# Fitting a minibinder to a basic patch on a BRCT domain

A surface rich in arginine and lysine poses an awkward chemical problem. Its long, charged side chains are flexible and comfortable in water, so a binder must repay the cost of holding them still and displacing that water. The site studied here, on the BRCT domain of DNA ligase from Treponema pallidum, mixed such residues with small polar and aliphatic ones. All structures and binding effects below were computed, and none was measured.

The target sequence: HVHAPLHGMSFCFSGDLDGMTRAQAIALVQRLGGTVKTAVSTQLTYLVSNDPHGQSRKCQNAVRCGVRIISEHVFLALCTPGT

The starting minibinder, 77 residues long: SRLRREYNRVERALARAKRTRELADVSFLVDKALDVVDAAKDPRLEALMKRVEGTDSIDETLSIIDELAAVAKSILN

Modelled complex:
């Protein structure tokens, strides 16, 4: 089937995405071997947000937990390595 | 009445997530629950969201956020 480029990684989504629905993003993570969490915790690898400087509680929680916040663009780059 | 608006939004998201049980709908619901917590600034709601952060169970998440919505409603009354 497939490389699993997101193996061992977990993702949480905050806010709207520009190029896909949240359902599509979740399906993509799972297809590529990653897991999706609905809340931020210290075990989370990335929070995906296009508004990382906003006042959202998920973004605030990511900072408190030491979880890296990445944009949708960076997330998509993780999904398509080597091209 | 920011809390009233966020409460109405979380109730709609909760109804949908209960019906579909889809991870995307639960994910959106958690966003709306956090908006309620931010609007209310009530320690009971903070404690409930910490419980959500500690579970991967959809059923447990829905149950906790149902309680969160009830507490928010009591604050509005």
């Amino acid at each position: 089937h497939v490389h699993a480029p997101l193996h061992g990684m977990s993702f949480c989504f905050s806010g709207d995405l520009d190029g896909m629905t949240r359902a599509q993003a979740i399906a993509l993570v799972q297809r590529l071997g990653g897991t999706v969490k609905t809340a931020v915790s210290t075990q989370l690898t990335y929070l995906v947000s296009n508004d990382p400087h906003g006042q959202s509680r998920k973004c605030q929680n990511a900072v408190r937990c030491g979880v890296r916040i990445i944009s949708e663009h960076v997330f998509l780059a993780l999904c398509t390595p080597g091209t | 009445s920011r809390l009233r608006r966020e409460y109405n939004r979380v109730e709609r998201a909760l109804a949908r997530a209960k019906r579909t049980r889809e991870l995307a709908d639960v994910s959106f619901l958690v966003d709306k629950a956090l908006d309620v917590v931010d609007a209310a600034k009530d320690p009971r709601l903070e404690a409930l969201m910490k419980r959500v952060e500690g579970t991967d169970s959809i059923d447990e998440t829905l149950s906790i956020i149902d309680e969160l919505a009830a507490v928010a409603k009591s604050i509005l009354n």

Each mutant was built on the best design so far, the incumbent, and compared with it.

## Helix 2 and the surface around the target's R22

The first mutant combined L to F at position 23 with E to K at position 46. The binder's L23, on helix 2, had rested against the target's I26, V36 and T38, while E46, on helix 3, formed a salt bridge with the target's R57. The predicted effect was a far looser hold. No reliable bound arrangement emerged. Crowding by the ring and repulsion from the reversed charge were both plausible, but this mutant could not separate them.

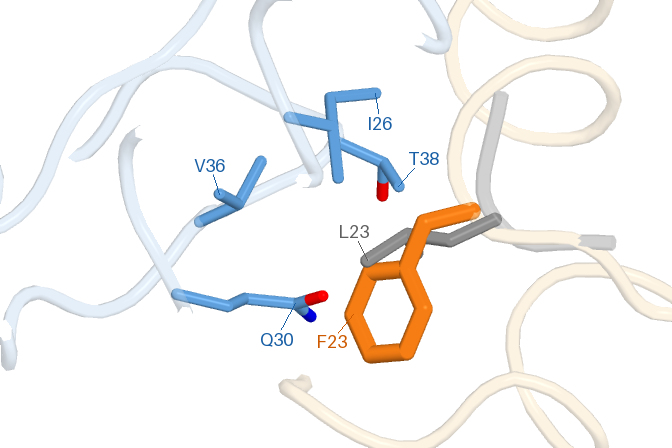
L to F at position 23 near the target's I26, Q30, V36 and T38, with the old side chain gray, the new one orange and target residues blue. The close-ups each come from a single predicted structure, whose polar contacts are dashed; the description keeps to bonds found in a majority of the models.

Next came S to A at position 27 and D to N at position 31. The binder's S27 had hydrogen-bonded to the target's R22 through backbone and side chain, and D31 had formed salt bridges with the target's R22 and K58. With these swaps in place, predicted binding was much weaker than the incumbent's. The binder's placement became uncertain. Removing a hydroxyl and a negative charge together probably left R22 poorly satisfied.

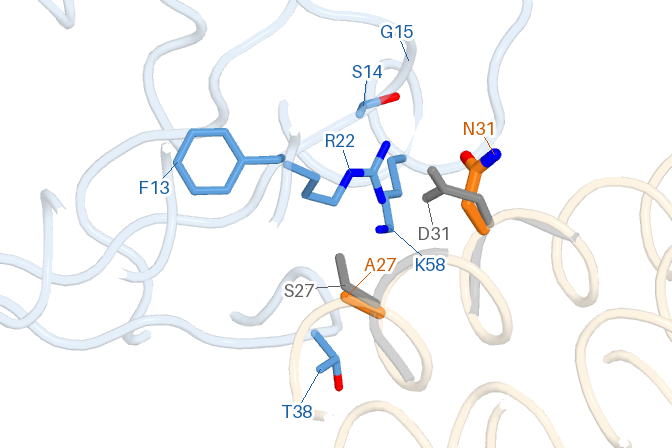
S to A at position 27 and D to N at position 31, laid onto the earlier design's pose, near the target's F13, R22, T38 and K58.

Another mutant paired S to E at position 27 with F to E at position 28. The serine had bonded to the target's R22, which the phenylalanine only grazed. Once both glutamates were introduced, the design became a far weaker binder in prediction. Its contacts could not be assigned with confidence. Extra acid near an arginine apparently did not substitute for a good local fit.

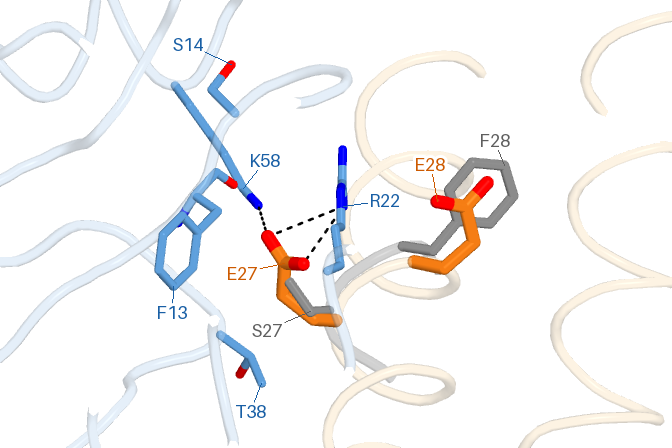
S to E at position 27 and F to E at position 28, beside the target's F13, S14, R22, T38 and K58.

S to N at position 27 then changed that partner of the target's R22 alone. This mutant was predicted to lose affinity. The asparagine still hydrogen-bonded to R22 and reached the backbone of the target's F13, but its own backbone bond to R22 vanished, as did the contact of the binder's L23 with the target's V36. The larger side chain may have nudged the helix out of its seat.

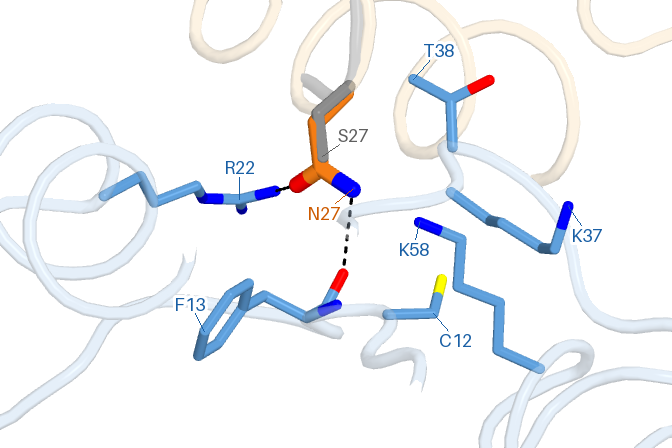
S to N at position 27 among the target's F13, R22, K37, T38 and K58.

The following swaps were L to Q at position 23 and S to L at position 27, replacing the leucine that lay on the target's I26, V36 and T38 and the serine that engaged its R22. The modelled hold was far looser, and no dependable complex was found. A polar group now occupied a greasy contact and a greasy group a polar one, so either mismatch could have contributed.

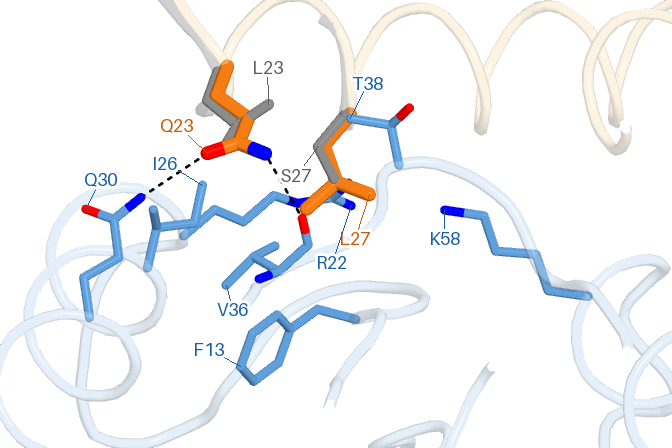
L to Q at position 23 and S to L at position 27, with the target's R22, I26, V36 and T38.

## Helix 3 and the near end of helix 2

On helix 3, E to T at position 46 accompanied E to D at position 53. E46 had paired with the target's R57, and E53 had hydrogen-bonded to the target's N61. With both in place, computed binding was much weaker than the incumbent's. T46 found no lasting partner, and D53 only brushed the target's A39, V40 and N61, although the binder's V30 gained contact with the target's K58. The shorter side chains probably lacked reach, and threonine also lacked the charge.

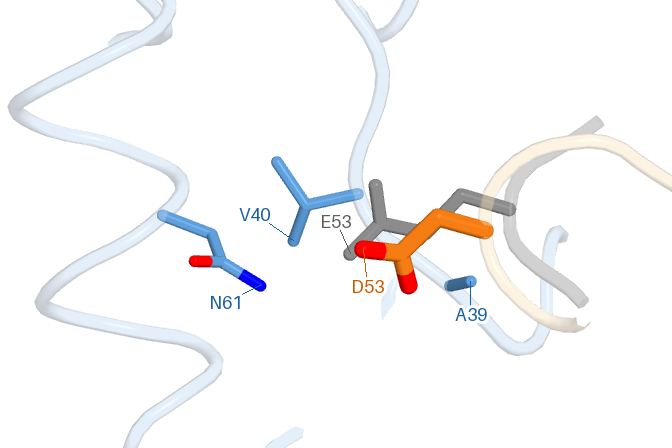
E to D at position 53 near the target's A39, V40 and N61.

A to E at position 24 altered a small residue that sat against the target's A23. Once it was introduced, the design became a weaker predicted binder. The glutamate still touched that alanine, but the binder's S27 lost its backbone hydrogen bond to the target's R22. The added bulk or charge may have disturbed the neighbouring arginine.

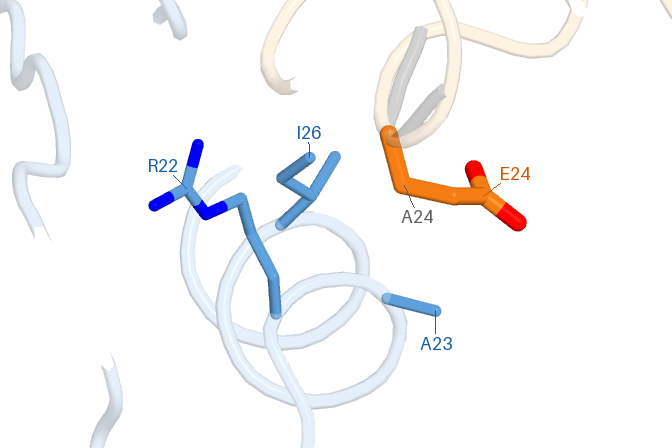
A to E at position 24 beside the target's R22, A23 and I26.

S to D at position 27 was then joined with E to Y at position 53, changing hydrogen-bond partners of the target's R22 and N61, respectively. The mutant was expected to lose a great deal of affinity. Without a trustworthy bound structure, the loss could not be divided between the new charge on helix 2 and the bulky ring on helix 3.

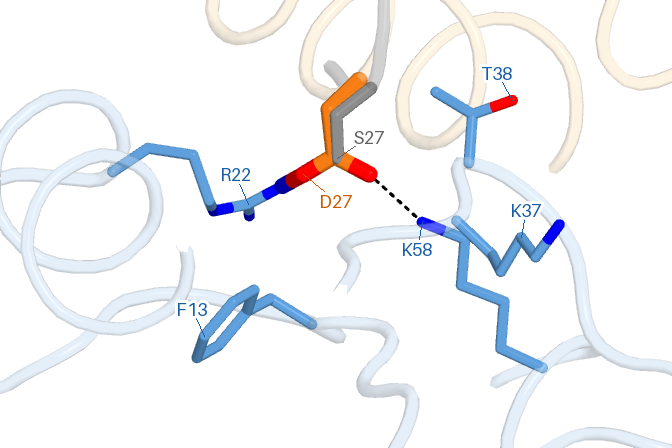
S to D at position 27 with the target's F13, R22, K37, T38 and K58.

The next mutant carried A to F at position 24 and V to R at position 30. The old residues had nestled against the target's A23 and T38, respectively. Its predicted grip was far looser, with no well-defined placement. Both swaps added bulk at close contacts, and the arginine brought positive charge toward a basic surface, any of which might have kept the helix away.

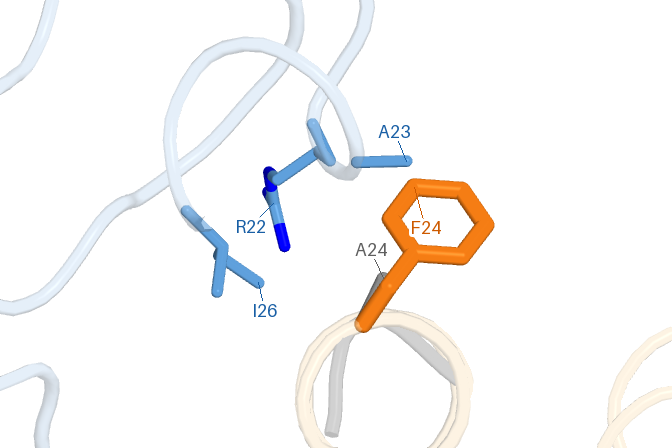
A to F at position 24 near the target's R22, A23 and I26.

L to F at position 23 returned on its own, at the contact with the target's I26, V36 and T38. With it in place, predicted binding was far weaker than the incumbent's. Again the complex was uncertain. This swap therefore sufficed without the charge reversal at position 46, perhaps because a rigid ring could not follow a surface that suited branched leucine.

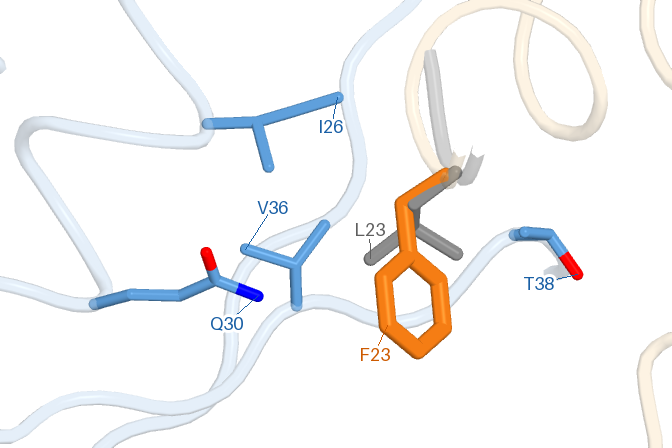
L to F at position 23 facing the target's I26, Q30, V36 and T38.

A to G at position 24 came with E to D at position 53, trimming residues that had met the target's A23 and N61. Once these were introduced, the design became a much weaker binder in the calculation. No convincing arrangement remained to inspect. Glycine removed a methyl contact and may have destabilized the helix, while aspartate may have fallen short of its partner.

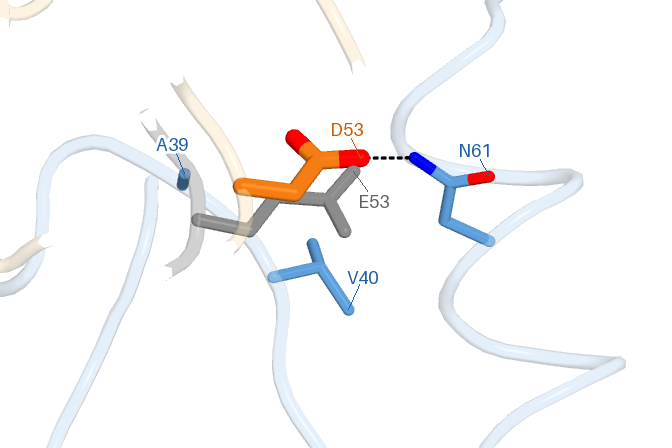
E to D at position 53 alongside the target's A39, V40 and N61.

## Around the target's R57, K58 and R64

The incumbent was still the starting design when V to Q at position 37 changed a helix 2 residue that only skimmed the target's R57. This mutant was predicted to gain affinity, and it became the incumbent. Glutamine touched R57 just as lightly, while the binder's E46 lost its salt bridge to R57 and E53 lost its hydrogen bond to the target's N61. In this design E53 paired with the target's R64. The contacts did not readily explain the gain, though a polar residue may have suited this charged edge.

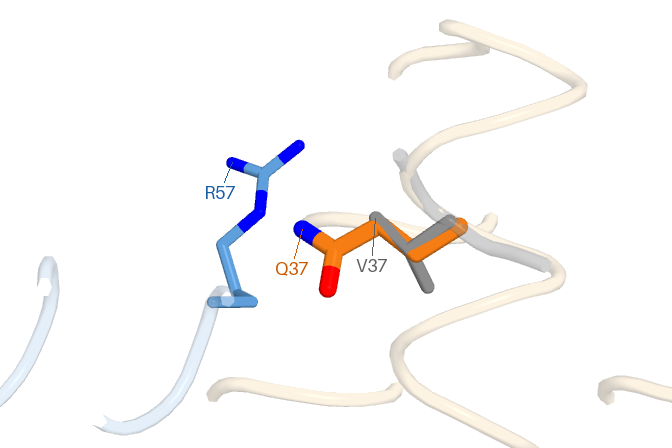
V to Q at position 37 next to the target's R57.

With Q37 carried forward, F to Q at position 28 was combined with L to D at position 34. F28 had grazed the target's R22, and L34 had lain against its R57 and K58. The predicted hold was looser. Q28 settled against R22, and D34 touched R57 and hydrogen-bonded to its backbone, but left K58. The binder's E46, M49 and E53 gathered on R57, while its D38 lost a salt bridge there, E53 left the target's R64, and V30 left the target's T38. The new contacts apparently did not repay those displaced.

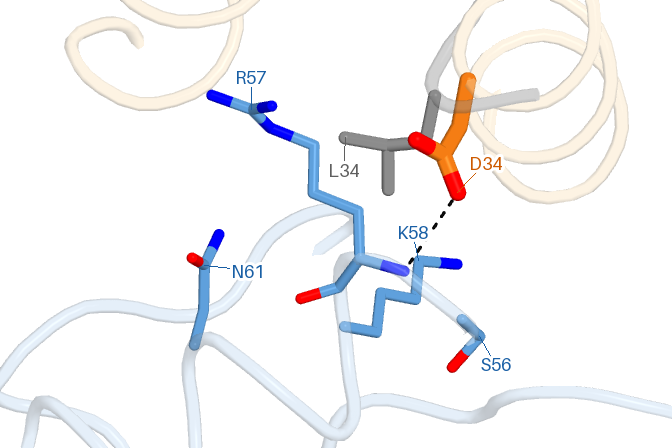
L to D at position 34 among the target's S56, R57, K58 and N61.

L to D at position 34 was also paired with K to R at position 50. The leucine had covered the target's R57 and K58, and the lysine had sat near the like-charged R64 of the target. With these swaps in place, modelled binding was weaker than the incumbent's. Much the same rearrangement around R57 followed, and the binder's D38 and E53 again lost their salt bridges to R57 and R64, respectively. Suspicion fell on the shared aspartate, since arginine and lysine have hydrocarbon stems that leucine can cover well.

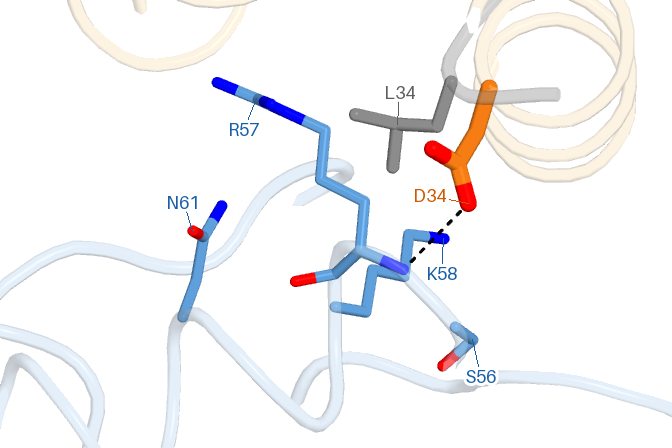
L to D at position 34 with the target's S56, R57, K58 and N61.

V to T at position 30 put a hydroxyl on a residue that had leaned on the target's T38 and A39. Once it was introduced, the design was predicted to be neither appreciably tighter nor weaker, so the incumbent stayed. Threonine kept contact with T38 and hydrogen-bonded to its backbone and to the target's K58, but the binder's L23 slipped off the target's V36 and T38. Polar gains and packing losses may have cancelled.

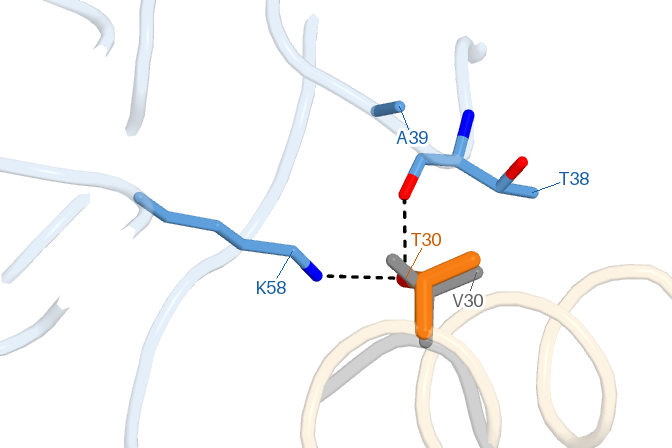
V to T at position 30 beside the target's T38, A39 and K58.

F to Q at position 28 and K to R at position 50 were then combined, where the old residues had lightly touched the target's R22 and approached its R64. The mutant was predicted to gain affinity and became the incumbent. Q28 remained marginal to R22, and R50 lay against R64 despite their like charges. Arginines can stack, and glutamine may have suited an exposed position, but neither swap was tested alone. The result strengthened the inference that D34 had caused the losses in the mutants carrying it.

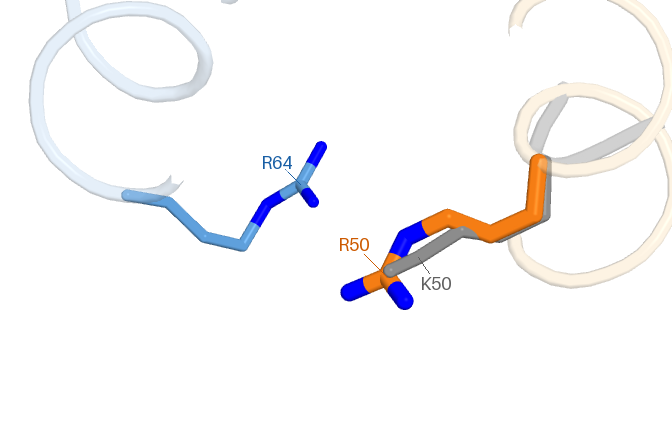
K to R at position 50 next to the target's R64.

## The interface as a whole

That mutant was the best design overall, predicted to bind far better than the start through a confidently modelled interface. It carried F to Q at position 28, V to Q at position 37 and K to R at position 50.

Its sequence: SRLRREYNRVERALARAKRTRELADVSQLVDKALDVQDAAKDPRLEALMRRVEGTDSIDETLSIIDELAAVAKSILN

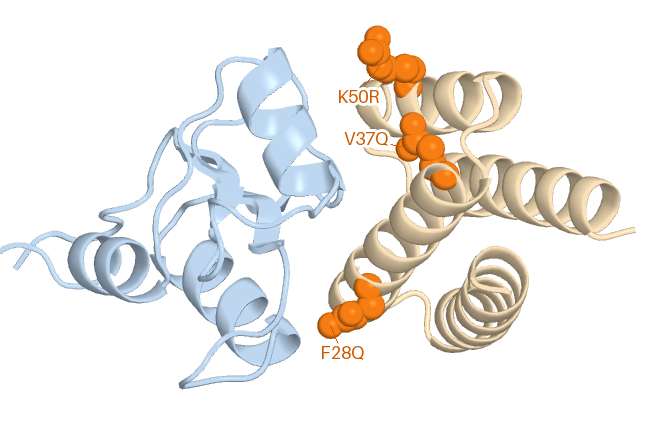
The whole final complex, with the target pale blue, the binder pale orange and side chains that differ from the start as orange spheres.

The predictions favored preserving the contact face of the binder's helix 2. That meant leucine at 23 on the target's I26, V36 and T38, alanine at 24, and serine at 27 bonded to the target's R22. It also meant a compact valine or threonine at 30 and leucine at 34 across the target's R57 and K58. Around these, the binder's acids met the target's bases: D31 with R22 and K58, D38 with R57, E53 with R64, and D56 with K37.

The predictions disfavored phenylalanine at 23, glutamate at 24 and asparagine at 27. On the evidence of paired swaps, they also discouraged the other replacements tried at those positions, and aspartate at 34 or 53. Simply adding negative charge against this basic site never helped. The favored changes lay at the rim: glutamine at 37, and glutamine at 28 together with arginine at 50.